# Designing a two-helix minibinder against a phage tail assembly chaperone

The target is a phage tail assembly chaperone from Hyphomicrobiales, possibly just one domain of it.

Target sequence: MLRWHLEWAERAEWLADLAEEEGAVPAALLARPDLPEHLTFVWDAFWDLSNDRALGFGVVGPIPWSSIDRYAGRVGVSDPEEFERLSRLIRAMDTVWRERMREDMKTAGNP

Starting binder: SRERRRRAASIIKKAQEDFEKAKKEVEEAEEKGELTDKILAELLIAAYELRLAFERAISILKQ

Predicted complex (target, then binder):
């Protein structure tokens, strides 16, 4: 079982209790994100790697390439084409996330 | 309390709506043969933000 599934499984019992007490809690609260397995792998990597960036004081630093390289080695990504895909997607995610974080810091948008 | 549960559910619902929107955009791009890394990254980031919304909701309910 992927780490993503294990983390959501631990919360599924809590969400089921909430749904029962509130009546019909949206089904989205009971479901994990519906991602293809190969994208779930990339998503898990991004989640872990986000701890390596510098954050705070108006600064949203990028995930270092060296962190991506070490992570890939640890999870057994040995195929150069697979590494290039992983790295490319992680960096694309990082660009999107950092842009959104900078936008949030500029505006006090109310949900 | 019931108010905290409603607030927690609202936070998750909004993030899920954003995720479903990004998922639809990926599906449309795939059908057109126009899927890019940026569009795919936006879906993955919406999933990341959904997880963050889930963690925030749990924190609200544990206070």
């Amino acid at each position: 079982m992927l780490r993503w599934h294990l983390e959501w499984a631990e919360r599924a019992e809590w969400l089921a209790d909430l749904a029962e007490e509130e009546g019909a809690v949206p089904a989205a609260l009971l479901a994990r994100p519906d991602l293809p397995e190969h994208l779930t792998f990339v998503w898990d990597a991004f989640w872990d790697l986000s701890n390596d960036r510098a954050l705070g004081f108006g600064v949203v630093g990028p995930i270092p390439w060296s962190s991506i390289d070490r992570y890939a080695g640890r999870v057994g990504v040995s195929d150069p084409e697979e590494f290039e895909r992983l790295s490319r997607l992680i960096r694309a995610m990082d660009t999107v996330w950092r842009e959104r974080m900078r936008e949030d810091m500029k505006t006090a948008g109310n949900p | 309390s019931r108010e905290r549960r409603r607030r927690a559910a609202s936070i998750i619902k909004k993030a899920q709506e954003d995720f479903e929107k990004a998922k639809k955009e990926v599906e449309e791009a795939e059908e057109k043969g126009e899927l890019t890394d940026k569009i795919l990254a936006e879906l993955l980031i919406a999933a990341y933000e959904l997880r963050l919304a889930f963690e925030r909701a749990i924190s609200i309910l544990k206070q």

Nothing here has been made or tested in a lab: structures, contacts and effects on binding are all computed predictions.

## Middle of the binder's second helix

The first design carries A41K and A46I, both in helix 2. The variant's affinity for the target is estimated to be lower than that of the current lead, which is still the starting binder. Ala41 packs on the target's Ala92 and Met93; Lys41 keeps only Ala92. Position 46 goes from a faint touch on Arg100 to no steady contact. The pose also shifts, and the binder's Ile12, Gln16 and Glu42 lose their packing. A charged side chain probably suits this nonpolar patch poorly, but the two mutations aren't separated.

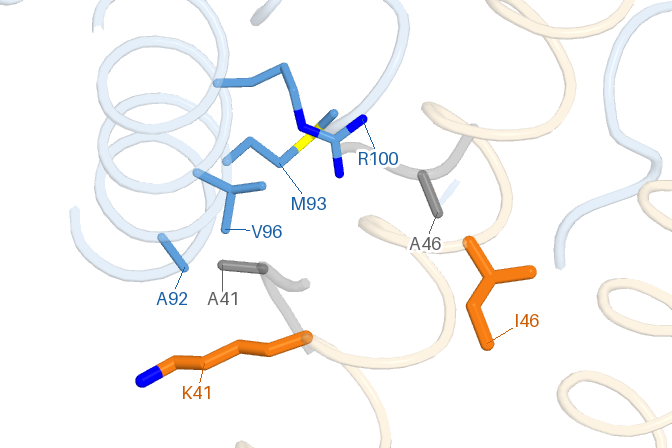
Close-up of A41K and A46I, with the old side chains in gray, the new ones in orange and the target's Ala92, Met93, Val96 and Arg100 in blue. In every panel, a dashed line is a polar contact in that particular model; the text counts only contacts that most of the models share.

Next come Y48M and R51E, one helical turn apart. This pair is predicted to be an improvement on the current lead, so it becomes the new one. Tyr48 packs on the target's Phe46, Trp47 and Trp97; Met48 keeps the first two and trades Trp97 for Trp43. Arg51 pairs with Glu7, whereas Glu51 sits near that like charge but forms a salt bridge with Arg11. A plausible reading is that nonpolar Met suits this aromatic surface and Glu finds a usable positive partner. Which mutation matters more is unknown.

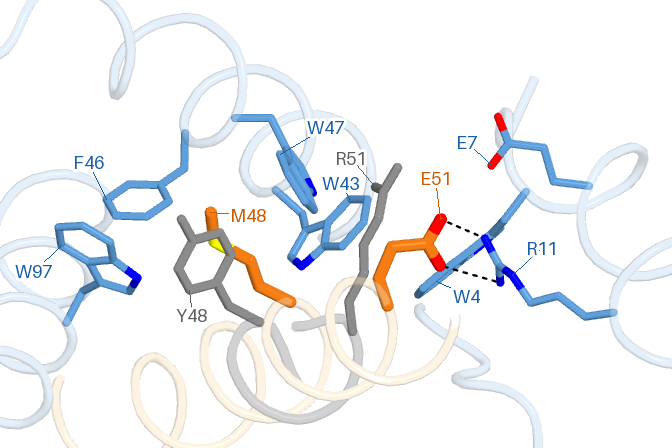
Close-up of Y48M and R51E with the target's Trp4, Glu7, Arg11, Trp43, Phe46, Trp47 and Trp97.

The following design combines I45L and L52N. It is predicted to associate with the target less readily than the current lead, which stays put. Leu45 holds every contact Ile45 had: Phe46, Met93, Val96, Trp97 and Arg100 on the target. At position 52, Leu packs on Trp47 and Asn barely reaches it. Swapping a nonpolar side chain for a polar one beside a Trp is the likelier problem, though the mutations were never split.

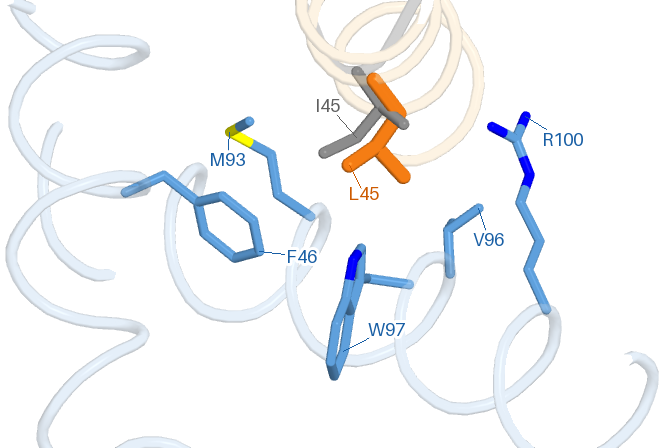
Close-up of I45L with the target's Phe46, Met93, Val96, Trp97 and Arg100.

Then A8L, A41V and M48Y go in together. Against the current lead, the model's verdict is much worse, and none of the three is kept. Leu8 gains packing on the target's Trp14, and Tyr48 hydrogen-bonds to Trp97 while losing Phe46. Val41 swaps Met93 for Leu89. Meanwhile the pose shifts, and the binder's Leu44 loses both its packing on Leu35 and its backbone hydrogen bond to Trp43. The added bulk may not fit the lead's pose, but no single mutation can be blamed.

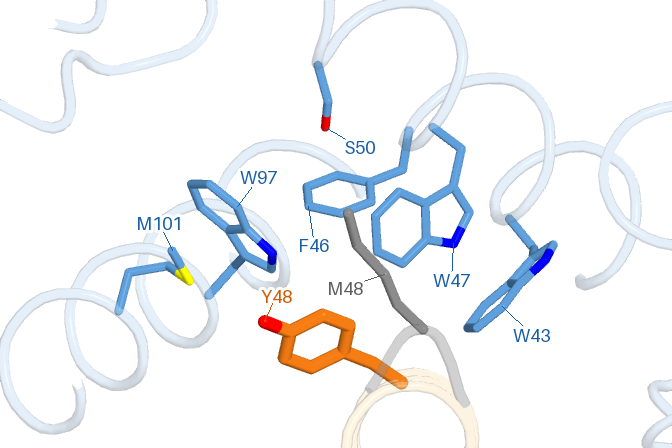
Close-up of M48Y with the target's Trp43, Phe46, Trp47, Ser50, Trp97 and Met101.

## Toward the end of helix 2

Here the mutations are F54R and I58V. The model predicts that they strengthen the interface with the target, and both enter the current lead. Phe54 packs on the target's Arg11 and Leu15. Arg54 keeps Leu15 and hydrogen-bonds to the backbone of Ala28, Leu29 and Ala31. Val58 still packs on Trp14 and adds Arg11 and Leu15. The pose shifts, and the binder's Ala41 loses Ala92 and Met93. The likely gain is a polar side chain meeting exposed backbone, though I58V may contribute too.

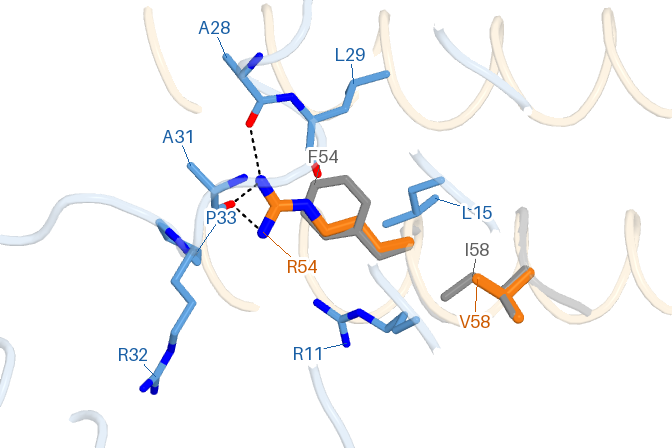
Close-up of F54R and I58V, the old binder laid onto the new pose, with the target's Arg11, Leu15, Ala28, Leu29, Ala31, Arg32 and Pro33.

## Around the target's Pro33 to Leu35 loop

R6I and F19R in helix 1 join A47S in helix 2. The variant's affinity for the target is estimated to be far lower than that of the current lead, which doesn't change. Phe19 packs on the target's Pro33, Asp34 and Leu35. Arg19 keeps Pro33 and hydrogen-bonds to the backbone of Asp34, but loses Leu35. Ser47 also keeps Pro33 while losing Leu35 and Trp43. Position 6 only grazes Glu22 before and touches nothing steadily after. Two nonpolar side chains turning polar on a largely nonpolar patch is a reasonable suspect. The binder's Ala41 regains Ala92 and Met93 here, which evidently isn't enough to compensate.

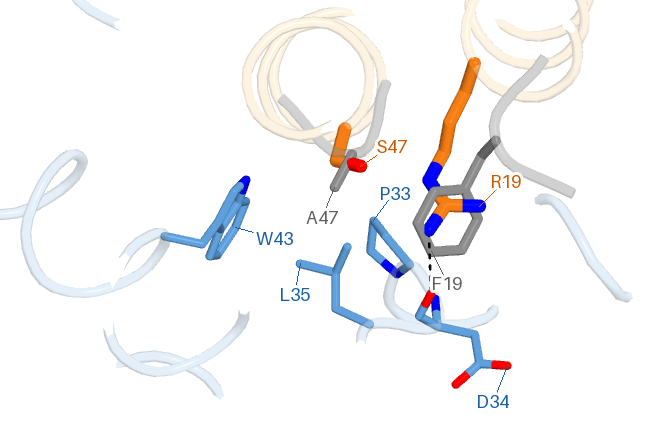
Close-up of F19R and A47S with the target's Pro33, Asp34, Leu35 and Trp43.

## Positions 49 and 52, and the far end of helix 2

This design has E30S and L52M. It is predicted to be a regression from the current lead, so neither is adopted. Position 30 has no steady target contact with either residue. Leu52 now packs on the target's Arg100 and Met101; Met52 packs on Trp97 instead. Farther along, the binder's Arg54 and Val58 both lose Leu15, and Leu61 loses Leu18. Since Met is nonpolar too, side-chain character doesn't explain the drop, and the contacts only hint at a looser helix end.

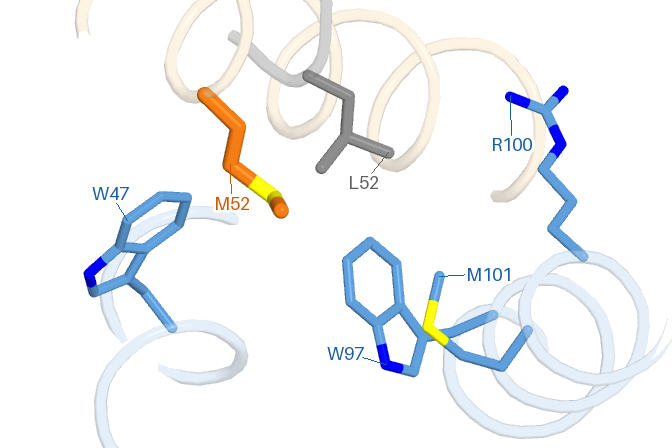
Close-up of L52M with the target's Trp47, Trp97, Arg100 and Met101.

Now E49K and L61F. Bound to the target, this variant is predicted to associate about as readily as the current lead, and the lead is retained. Glu49 packs on the target's Val96 and forms a salt bridge with Arg100; Lys49 keeps only Val96. Leu61 packs on Trp14 and Leu18, while Phe61 moves to Ala16, Ala19, Val25 and Leu29. The pose shifts and the binder's Arg5 loses its salt bridge with Glu21. New nonpolar packing by Phe may offset the lost charge pairs.

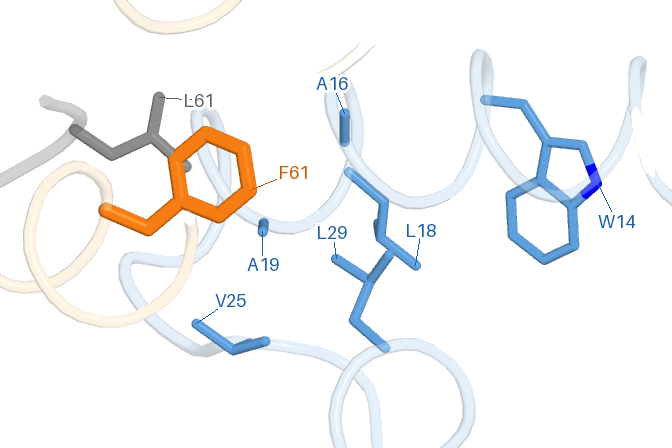
Close-up of L61F with the target's Trp14, Ala16, Leu18, Ala19, Val25 and Leu29.

## Position 44, with stops at both helix ends

L44W, L50V and E55D come as a set. Compared with the current lead, the prediction is much worse, and the set is dropped. Leu44 packs on the target's Leu39, Val42, Trp43, Leu89 and Met93. Trp44 keeps most of these, adds Leu35 and hydrogen-bonds to the backbone of Leu39. Val50 packs on Pro33, which Leu50 only grazes, and Asp55 retains the salt bridge with Arg11. The contact changes alone don't account for so large a drop; Trp's extra size is one possible cause.

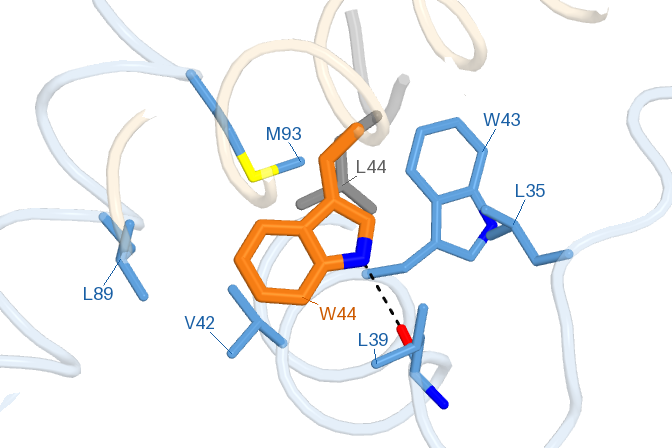
Close-up of L44W with the target's Leu35, Leu39, Val42, Trp43, Leu89 and Met93.

A9L near the start of helix 1 is paired with K62M near the end of helix 2. The model expects this pair to leave the interface with the target intact, with no real change from the current lead, so the lead stands. Leu9 keeps Ala9's packing on the target's Leu18 and adds Glu22 and Pro26. Met62 gives up Lys62's packing on Trp14, and the binder's Arg54 and Val58 lose Leu15. Gains from a larger nonpolar side chain may simply cancel those losses.

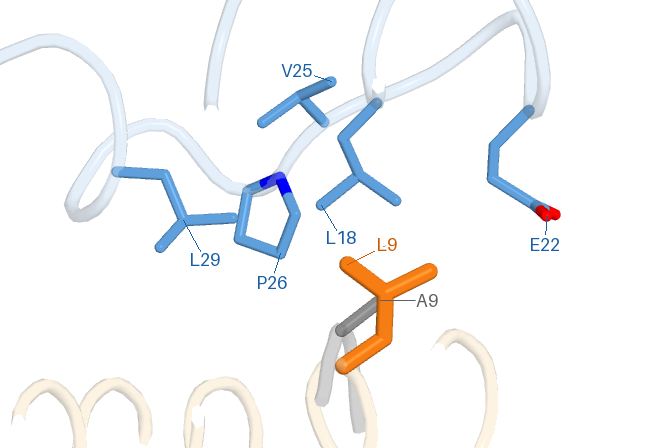
Close-up of A9L with the target's Leu18, Glu22, Val25, Pro26 and Leu29.

Position 44 returns with L44Y, alongside L61I. The variant's affinity for the target is estimated to be lower than that of the current lead, which is kept. Tyr44 hydrogen-bonds to the backbone of the target's Leu39 and packs on Leu39, Val42, Trp43 and Met93, but loses Leu89. Ile61 keeps Trp14 and loses Leu18. A bulkier, partly polar ring may fit less well than Leu among these nonpolar residues, although L61I could share the blame.

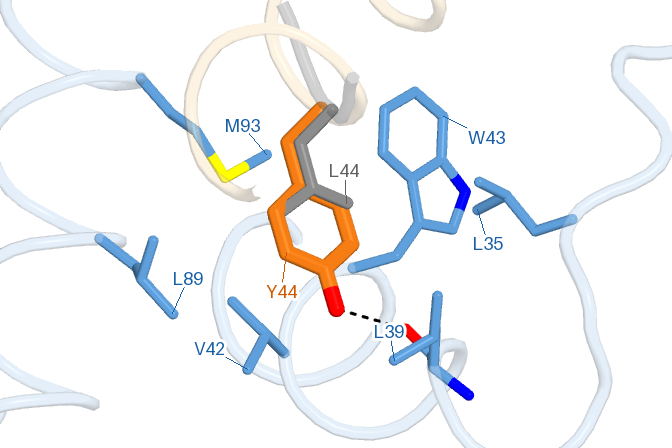
Close-up of L44Y with the target's Leu35, Leu39, Val42, Trp43, Leu89 and Met93.

## The edges near Pro36 and Arg100

K13R and V26F in helix 1 combine with E49R in helix 2. This is predicted to be an improvement on the current lead, and all three mutations are carried forward. Phe26 packs on the target's Pro36, where Val26 has no steady contact. Arg13 barely touches Val25. Arg49 gives up Glu49's salt bridge with Arg100 and only grazes Val96. Elsewhere, the binder's Leu52 packs on Val96 and its backbone hydrogen-bonds to Arg100. New nonpolar contact from Phe26 and relief from a like charge don't both apply: Arg49 actually places positive charge near Arg100. Phe26 is therefore the more natural explanation, but it isn't isolated.

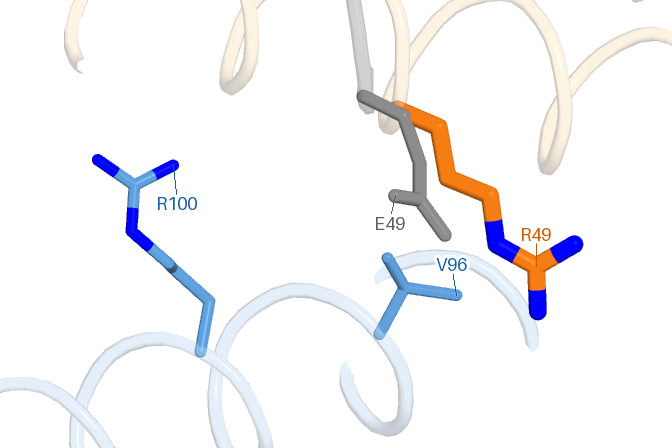
Close-up of E49R with the target's Val96 and Arg100.

## Positions 12, 43 and 44

First, I12A with L44N. This variant is predicted to associate with the target far less readily than the current lead, which remains in place. Ala12 still packs on the target's Leu29. Asn44 keeps Met93 but loses Leu39, Val42 and Leu89, and the pose shifts. A polar amide in a nonpolar cluster is the likely trouble, with some uncertainty left by I12A.

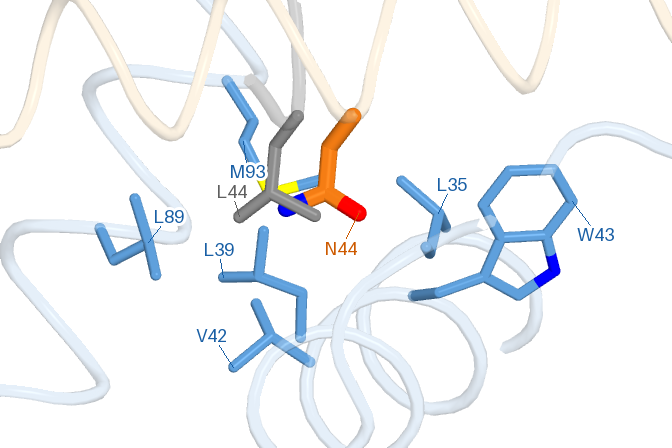
Close-up of L44N with the target's Leu35, Leu39, Val42, Trp43, Leu89 and Met93.

Second, I12L with L43Y. Set against the current lead, the model calls it equivalent, and nothing is carried forward. Leu12 drops Leu29 and barely touches Leu15. Tyr43 keeps Leu43's packing on the target's Leu35, Pro36 and Leu39 and hydrogen-bonds to the backbone of Asp34. The binder's Lys23 loses its own hydrogen bond to that backbone, so the exchange may roughly balance.

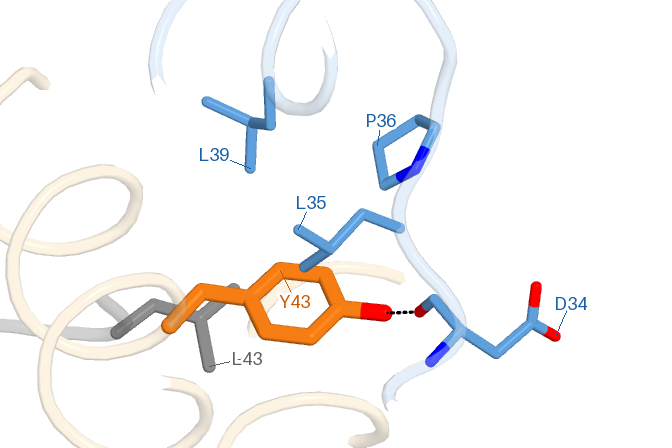
Close-up of L43Y with the target's Asp34, Leu35, Pro36 and Leu39.

Third, L43M with L44D. The model predicts that this pair greatly weakens the interface with the target, and the lead is unchanged. Met43 keeps Leu35 but loses Pro36 and Leu39. Asp44 keeps Leu39 and Met93 but loses Val42 and Leu89. Putting a negative charge among nonpolar side chains probably costs the most, though L43M may add to it.

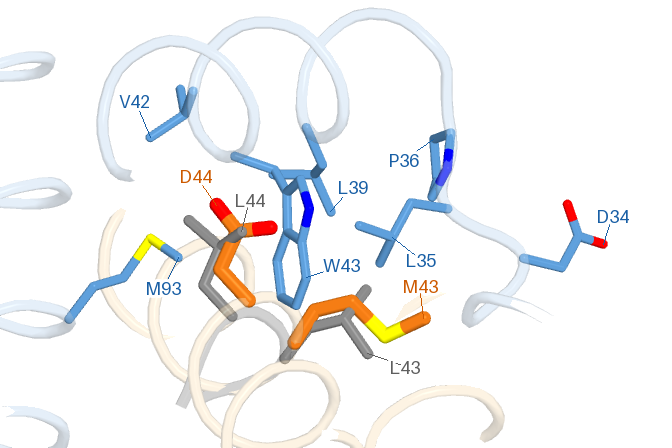
Close-up of L43M and L44D with the target's Asp34, Leu35, Pro36, Leu39, Val42, Trp43 and Met93.

## The target-facing side of helix 1

Q16R is tested with L40K from helix 2. The variant's affinity for the target is estimated to be close to that of the current lead, which stays as it is. Gln16 barely touches the target's Ala28; Arg16 hydrogen-bonds to the backbone of Ala28 and Ala31 and packs on Leu29. Lys40 keeps Leu39 but sits near the like-charged Arg85. The binder's Arg54 loses its hydrogen bond to Ala31's backbone, so Arg16 may partly duplicate it.

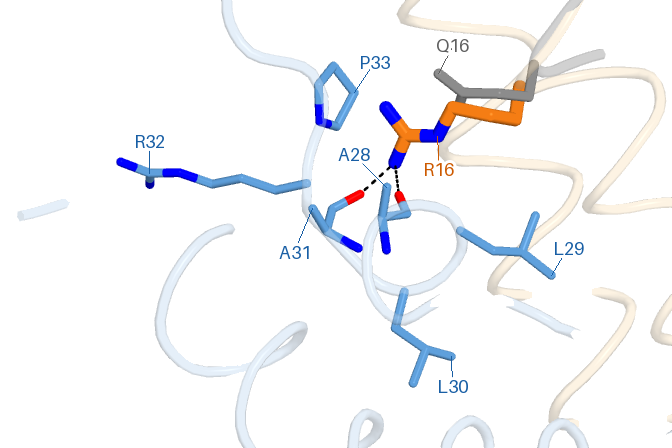
Close-up of Q16R with the target's Ala28, Leu29, Leu30, Ala31, Arg32 and Pro33.

The last design pairs R5H with A9V. It is predicted to bring no change from the current lead, and neither mutation is taken up. Arg5 forms a salt bridge with the target's Glu21, while His5 packs on Glu20. Ala9 packs on Leu18 and Glu22; Val9 packs on Ala12 instead. Losing the charge pair appears tolerable here, perhaps because this edge contributes little.

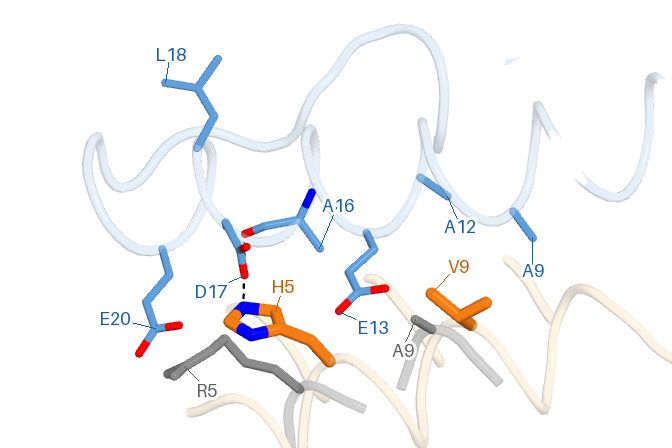
Close-up of R5H and A9V with the target's Ala9, Ala12, Glu13, Ala16, Asp17, Leu18 and Glu20.

## What this target wants from a binder

The best design overall is therefore the one with Y48M, R51E, F54R, I58V, K13R, V26F and E49R, and its predicted affinity is far higher than the starting binder's.

Final binder: SRERRRRAASIIRKAQEDFEKAKKEFEEAEEKGELTDKILAELLIAAMRLELARERAVSILKQ

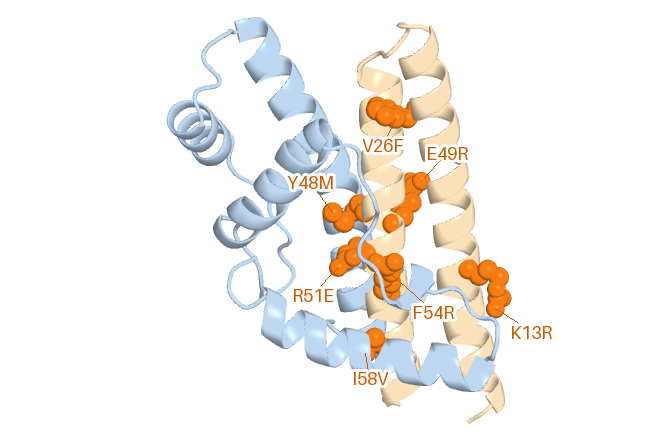
The whole final complex, with the target in pale blue, the binder in pale orange and the side chains that differ from the start as orange spheres.

The predictions favor a nonpolar core on helix 2. Leu44 is the clearest case: Trp, Tyr, Asn and Asp all do worse there, each alongside other mutations, and the two polar, non-aromatic choices fare far worse. Keep Leu at 44, and avoid both charge and extra bulk. Met48 looks well suited to the target's Trp43, Phe46 and Trp47, since designs with Met gain and the return to Tyr loses, again in company. Leu52 is worth keeping, as Asn and Met both appear in weaker designs. Small Ala41 is the safer choice over Lys or Val, and Phe19 and Ala47 over polar replacements, with the same caveat.

Around that core, the predictions favor Arg54, which reaches the backbone near Ala28 to Ala31, with Val58 beside it, and Phe26 against Pro36. Glu51 can pair with Arg11, but that salt bridge disappears in some designs predicted to be equivalent, so it is probably not essential.

The edges are more forgiving. Positions 5, 9, 16, 40 and 49 accept the changes tried without a predicted loss, as does position 43 with Tyr. Effort there is likely to pay less than protecting the nonpolar center.